Interviewer: What surface does the binder cover?

Designer: A largely helical face of a Phytophthora COX assembly mitochondrial protein, with aliphatic and aromatic side chains among charged ones. All structures and outcomes here are computed, each effect coming from a comparison of predicted interfaces rather than a measurement.

Interviewer: The target is MHAPLDRPHPDCQAEIKALLECHENNPYAKFFGACGEVKTALDHCFKNEKIRMRSENFKHAKASDAYVRQKMQERRDRVAAEEKAREEANKAAAAN

The starting 70-residue minibinder is SPEEMRMMIIMALLEKLLEAAEGDSPEEKREKGMRFLARKGLSPEEAEPVFRKVYPQAEMLARLRRMLAQ

Structure prediction before any mutation:
Amino acid sequence: MHAPLDRPHPDCQAEIKALLECHENNPYAKFFGACGEVKTALDHCFKNEKIRMRSENFKHAKASDAYVRQKMQERRDRVAAEEKAREEANKAAAAN
Amino acid sequence: SPEEMRMMIIMALLEKLLEAAEGDSPEEKREKGMRFLARKGLSPEEAEPVFRKVYPQAEMLARLRRMLAQ
């Protein structure tokens, strides 16, 4: 899939620009190994961005799980309160 | 050498041609590239390794430009 390669890489904009500039400044030597250090720096930046994005995704997943558990507990509490109210109403009716 | 200089110029011009063909299919880019090299006097056997060296570079540059924020 080309989608991840087509999105901007917000962490690595300077490194992308540096590699593009190196290729513009070395129109012939780039075919023979020039710009290797700049390419390595960009590859390192992509790796770090992937690690950061993976960490952010994990944090969001953890928060979402906590939110779901909270809402499930709130529902259980509501159902229990409704059942208790029904039982009390039935007791009131039977006392008569 | 003059021969090396000429080849370097041909490769740079080929790269610019392929960049201008962004959006074409891989097959269309190959046809345009190989036609360009034939016009520069390369036989198909001479042109093939030149195209195979330049094409991935042109594709990489196009991808890098798409990765820049607008």

Take binder methionine 8 to glycine. The methionine, in helix 1, rests on target Tyr28. Does the edit leave binding intact?

Designer: No, predicted binding suffers greatly, with no reliable placement of the binder. This design may depend on that cover for Tyr28, or glycine may loosen the helix.

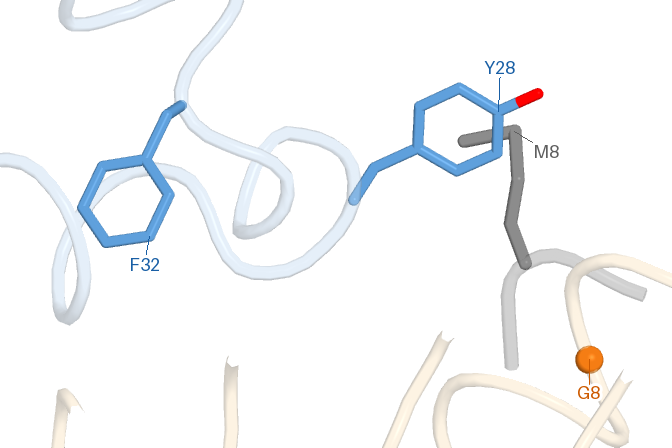
Methionine 8 to glycine beside Tyr28 and Phe32, with the old side chain gray, the new one orange and target residues blue. These views use one predicted model apiece and draw its polar contacts as dashes; the discussion ignores those that don't recur across predictions.

Interviewer: Arginine 63 to glutamate, in helix 3, changes a residue without steady target contact. How does that design compare?

Designer: It is predicted to bind about as well. Glutamate also finds no partner. Binder Arg66 loses its salt bridge to target Asp6, and Ala69 its hydrogen bond to target Gln13, so both seem dispensable.

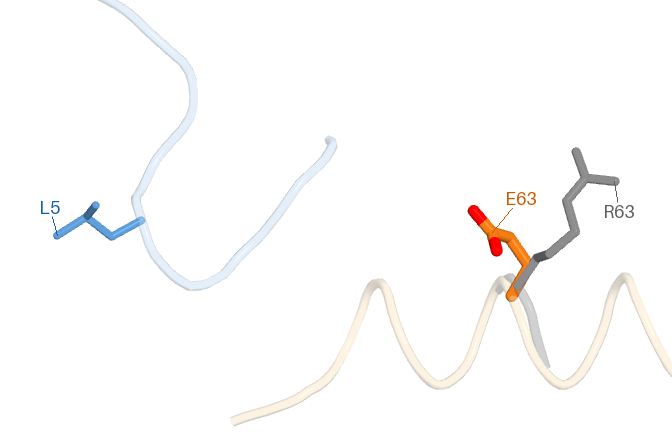
Arginine 63 to glutamate, with target Leu5.

Interviewer: Now lysine 53 to glutamate and leucine 61 to methionine, both in helix 3. The lysine touches target Phe31 and Phe32 and hydrogen-bonds to the Phe31 backbone; the leucine meets His23. Is the association less stable?

Designer: Much less in the prediction, which settles on no clear arrangement. Glutamate cannot donate that hydrogen bond, a plausible cause, though neither edit is isolated.

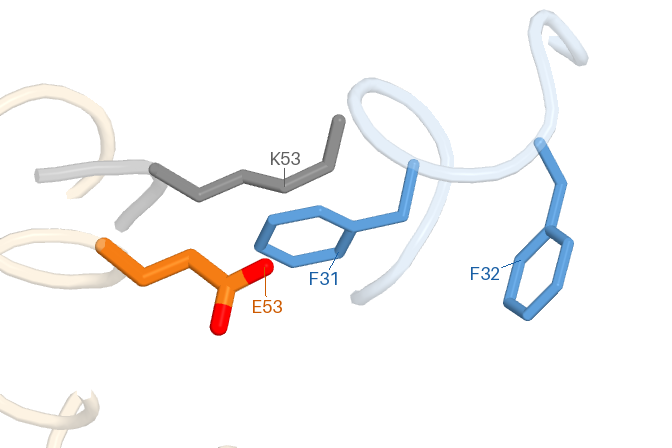
Lysine 53 to glutamate, with target Phe31 and Phe32.

Interviewer: Next come glutamine 57 to serine, leucine 64 to arginine, leucine 68 to alanine and alanine 69 to valine. On the target, the glutamine contacts His23 and Phe31, the leucines share Ile16 and Leu20, and the alanine's backbone bonds to Gln13. Is binding tighter?

Designer: No, it is predicted to be far weaker, and the docking is uncertain. Putting arginine's charge against a hydrophobic patch is one suspect.

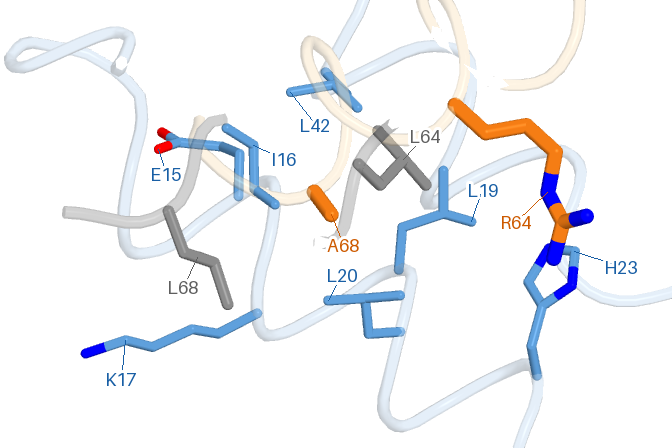
Leucine 64 to arginine and leucine 68 to alanine, overlaid on the earlier pose near target Ile16, Leu19 and Leu20.

Interviewer: Consider leucine 61 to isoleucine, leucine 64 to arginine, arginine 65 to glutamate and leucine 68 to asparagine. The originals line target Ile16 through His23, with Arg65 on Leu20. Worth keeping?

Designer: No, computed binding falls steeply, without a dependable pose. Polar replacements for two leucines probably suit this greasy stretch poorly.

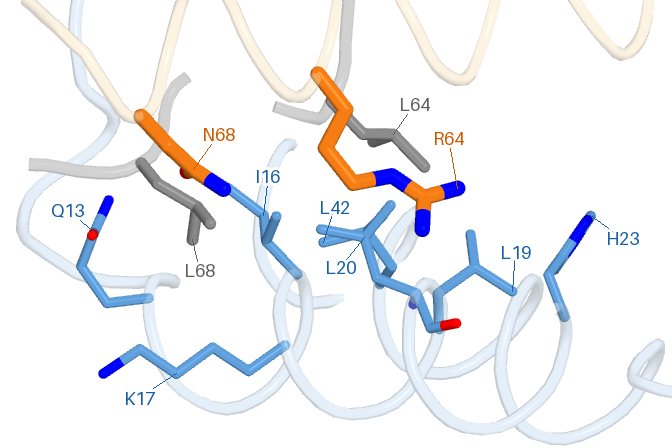
Leucine 64 to arginine and leucine 68 to asparagine, overlaid on the earlier pose near target Ile16, Leu19 and Leu20.

Interviewer: Does methionine 8 to glutamine, against target Tyr28, preserve binding?

Designer: Yes, the prediction is essentially unchanged, so methionine stays. Glutamine reaches Tyr28 and Phe32, its similar length perhaps letting it substitute.

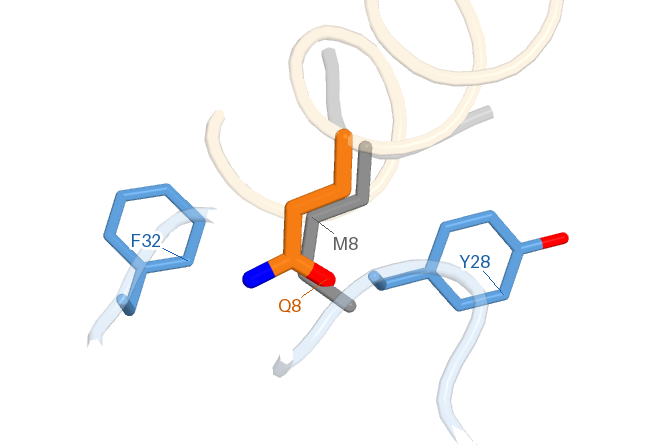
Methionine 8 to glutamine, with target Tyr28 and Phe32.

Interviewer: What about alanine 12 to lysine, lysine 53 to histidine, arginine 66 to asparagine and leucine 68 to proline? Their respective target partners include Tyr28, Phe31, Asp6 and Ile16.

Designer: Modelled binding is far weaker, with no trustworthy placement. Lysine could crowd Tyr28 and proline could disrupt the helix's end, but the causes can't be separated.

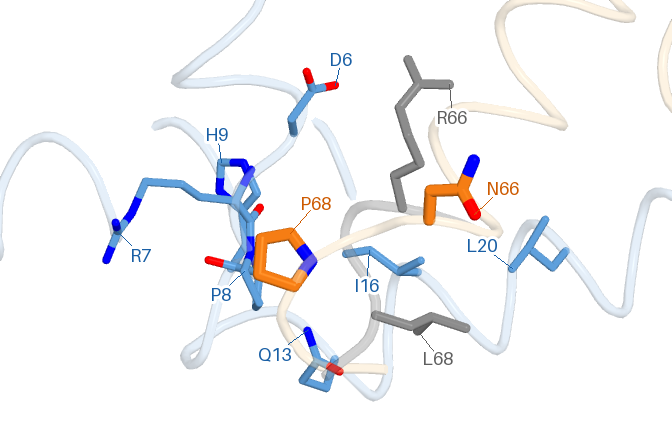
Leucine 68 to proline and arginine 66 to asparagine, overlaid on the earlier pose near target Asp6, Gln13 and Ile16.

Interviewer: Methionine 11 to asparagine and valine 54 to phenylalanine both alter contacts with target Phe31. Do they destabilize the complex?

Designer: Yes, predicted stability drops and the pose is unresolved. Asparagine offers the ring less nonpolar surface, while phenylalanine may be too bulky.

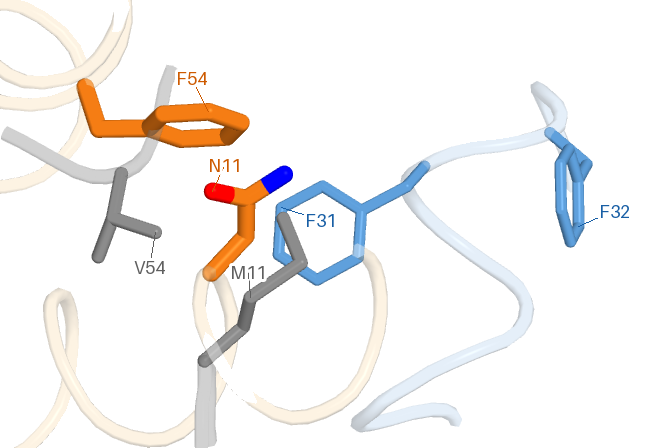
Methionine 11 to asparagine and valine 54 to phenylalanine, with target Phe31 and Phe32.

Interviewer: Try glutamate 15 to leucine and lysine 16 to arginine. The glutamate pairs with target Lys30 and touches Phe31; the lysine has no steady partner. Tighter?

Designer: No, about equal in the prediction, and neither is kept. Leucine retains Phe31, while arginine pairs with target Glu24, possibly offsetting the lost salt bridge.

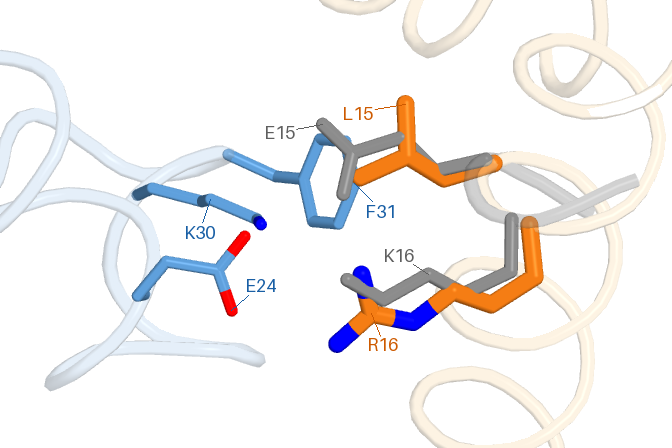
Glutamate 15 to leucine and lysine 16 to arginine, with target Glu24, Lys30 and Phe31.

Interviewer: Glutamine 57 to methionine replaces a residue that hydrogen-bonds to target His23 and lies against it and Phe31. Is that worth adopting?

Designer: Yes, predicted binding improves, making this the best design so far. Methionine nestles against His23, Lys30 and Phe31, and binder Met11 gains target Phe32. Flexible nonpolar packing apparently outweighs the hydrogen bond.

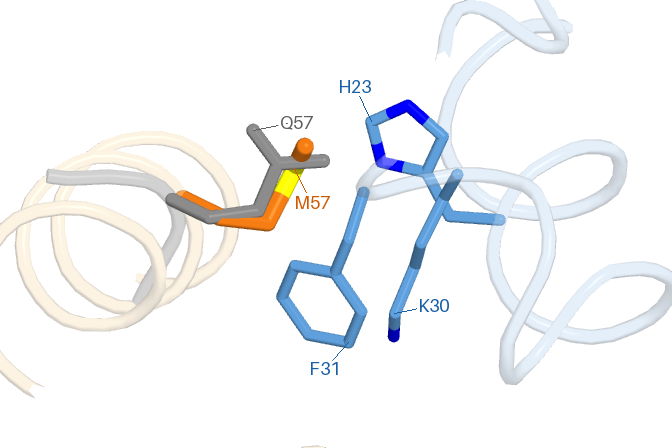
Glutamine 57 to methionine, with target His23, Lys30 and Phe31.

Interviewer: Now methionine 8 to glycine, isoleucine 9 to proline, leucine 13 to glutamate and leucine 68 to valine. The first two touch target Tyr28, the third nothing steadily, the last Ile16, Lys17 and Leu20. Does binding hold?

Designer: It does, and is predicted to improve, so all four carry forward. Glycine only grazes the target, proline meets Tyr28, glutamate stays unengaged and valine keeps just Lys17. Binder Glu4 gains target Phe32, so helix 1 may settle differently. No single edit earns the credit, but glycine's effect seems to depend on its surroundings.

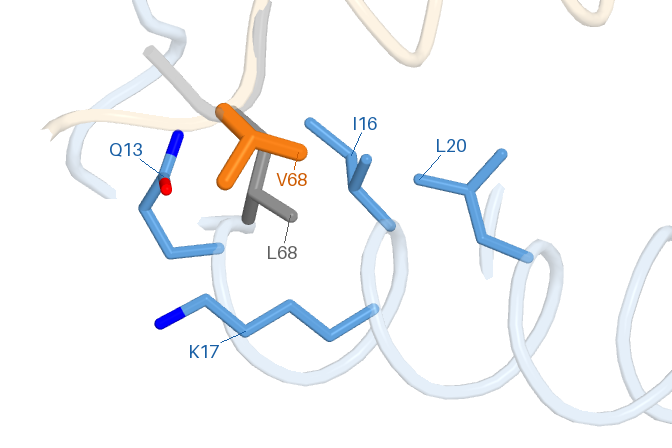
Leucine 68 to valine, with target Gln13, Ile16, Lys17 and Leu20.

Interviewer: How do lysine 53 to tyrosine and leucine 64 to phenylalanine compare with the best design so far? The lysine bonds to target Phe31; the leucine sits among Ile16, Leu19, Leu20 and Leu42.

Designer: Expected binding is far weaker, with no convincing pose. Tyrosine may forfeit the backbone bond, and phenylalanine may overfill the leucine's site.

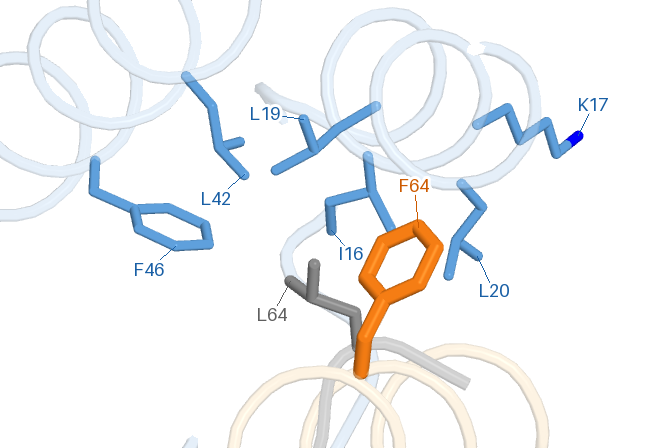
Leucine 64 to phenylalanine, overlaid on the earlier pose near target Ile16, Leu19, Leu20 and Leu42.

Interviewer: Does methionine 57 to histidine, amid target His23, Lys30 and Phe31, loosen the association?

Designer: Yes, as modelled. Histidine retains only Phe31, and binder Leu64 loses target Leu42. A rigid polar ring probably cannot span the site as methionine does.

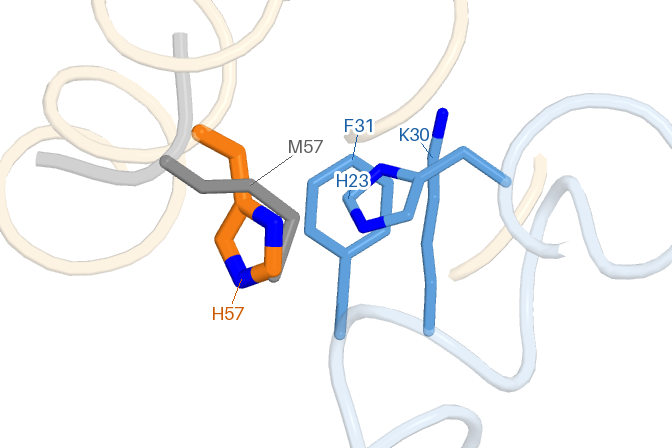
Methionine 57 to histidine, with target His23, Lys30 and Phe31.

Interviewer: Take leucine 61 to methionine and arginine 66 to histidine. The leucine touches target His23; the arginine now lacks a steady partner. Is this design tighter?

Designer: Yes, it is predicted to be, and becomes the best design so far. Methionine spans target Leu20 and His23, histidine brushes Asp6, and binder Arg65 leaves Leu20. Methionine's reach may help, though the edits come together. It also casts more suspicion on Glu53 in the earlier pairing.

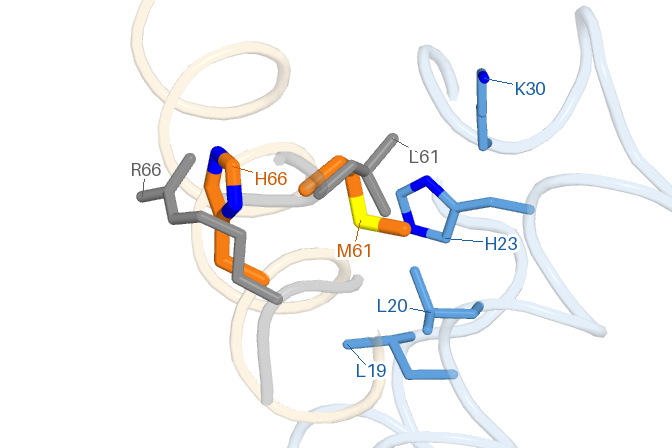
Leucine 61 to methionine and arginine 66 to histidine, with target Leu19, Leu20, His23 and Lys30.

Interviewer: Would you keep glutamate 4 to glutamine, proline 9 to threonine, methionine 57 to histidine and methionine 61 to phenylalanine? The glutamate hydrogen-bonds to the target's Ala29 backbone and touches Phe32, the proline meets Tyr28, and both methionines contact His23.

Designer: No, computed binding declines sharply. Glutamine disengages, threonine scarcely reaches Tyr28, histidine holds only Phe31, and binder Leu64 loses target Leu42. Phenylalanine adds Leu19, apparently too little to compensate.

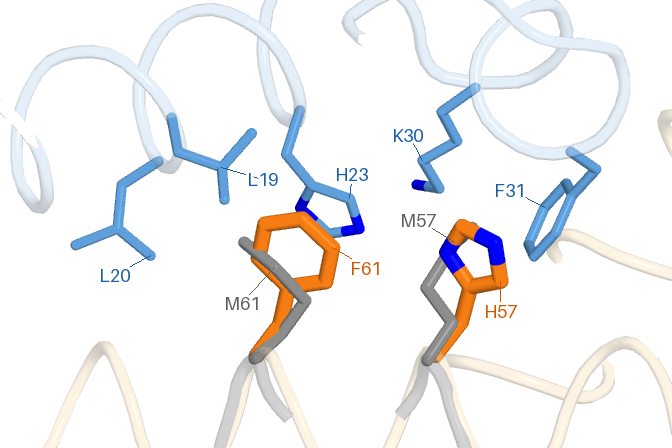
Methionine 61 to phenylalanine and methionine 57 to histidine, with target Leu19, Leu20, His23, Lys30 and Phe31.

Interviewer: Does binding survive methionine 57 to serine with methionine 67 to tyrosine? The first spans target His23, Lys30 and Phe31; the second touches His9 and Ile16, its backbone bonding to Gln13.

Designer: It is predicted to weaken. Tyrosine keeps those contacts and adds Pro8 and Phe46, but serine hardly reaches His23 or Phe31, probably the costlier change.

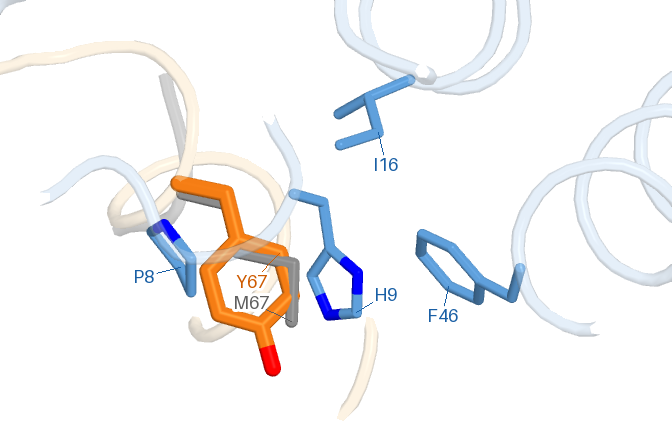
Methionine 67 to tyrosine, with target Pro8, His9, Ile16 and Phe46.

Interviewer: Describe methionine 11 to arginine, where the methionine lies against target Phe31 and Phe32.

Designer: Modelled binding is much weaker. Arginine keeps only Phe31, and binder Pro9 loses target Tyr28. These rings seem to prefer a nonpolar neighbor, consistent with the asparagine design.

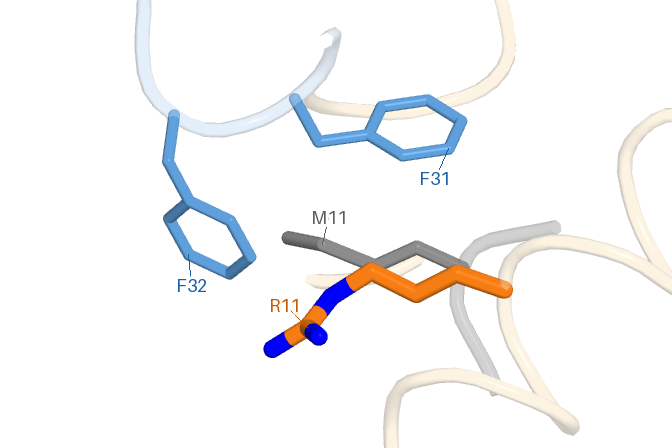
Methionine 11 to arginine, with target Phe31 and Phe32.

Interviewer: Glycine 8 to methionine changes a residue that skims target Tyr28, Phe31 and Phe32. Is the complex less stable?

Designer: Yes, in the prediction. Methionine contacts Tyr28 and Phe32, but binder Pro9 loses Tyr28. The side chain that suits the starting design may here hold the proline away.

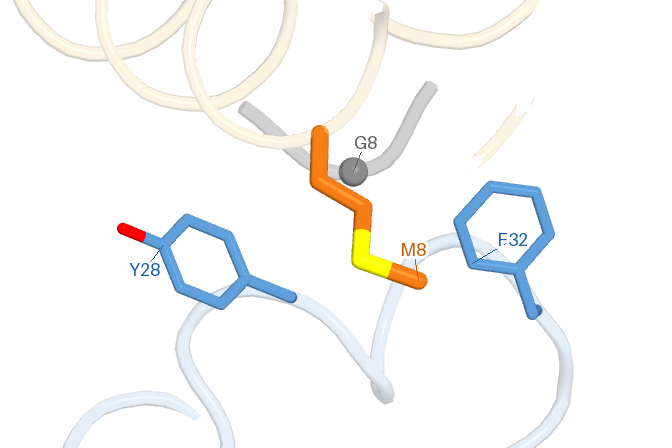
Glycine 8 to methionine, with target Tyr28 and Phe32.

Interviewer: Which design is best overall?

Designer: The one combining Gly8, Pro9, Glu13, Met57, Met61, His66 and Val68. Its interface is confidently modelled, and its predicted binding far exceeds the start's. Its sequence is SPEEMRMGPIMAELEKLLEAAEGDSPEEKREKGMRFLARKGLSPEEAEPVFRKVYPMAEMMARLRHMVAQ

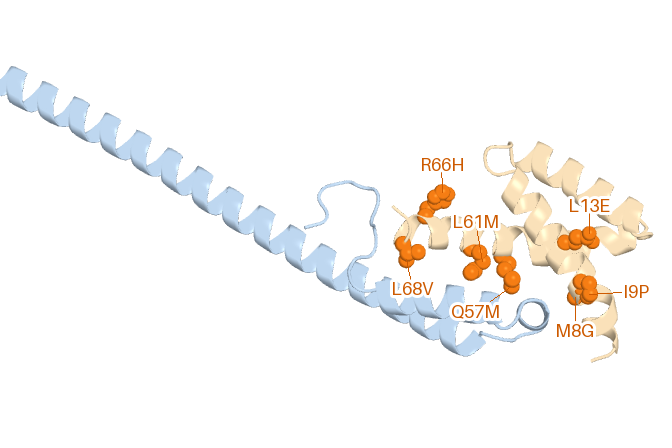
The final complex, with the target pale blue, the binder pale orange and side chains differing from the start as orange spheres.

Interviewer: What does this target want from a binder?

Designer: The predictions favor nonpolar cover for two patches. Around target Tyr28, Phe31 and Phe32, that means methionine at binder positions 11 and 57, compact Ala12 and Val54, and Gly8 when accompanied by Pro9 and its companion edits. Glu4 and Lys53 add hydrogen bonds to the target backbone. Along target Ile16, Leu19, Leu20 and His23, they favor Leu64 flanked by flexible Met61 and Met67.

They disfavor arginine at 11 and histidine at 57 and, on evidence from combined edits only, serine at 57, replacing Lys53, and charge or extra bulk at 64. Individual salt bridges at the edges appear to matter less than close nonpolar packing.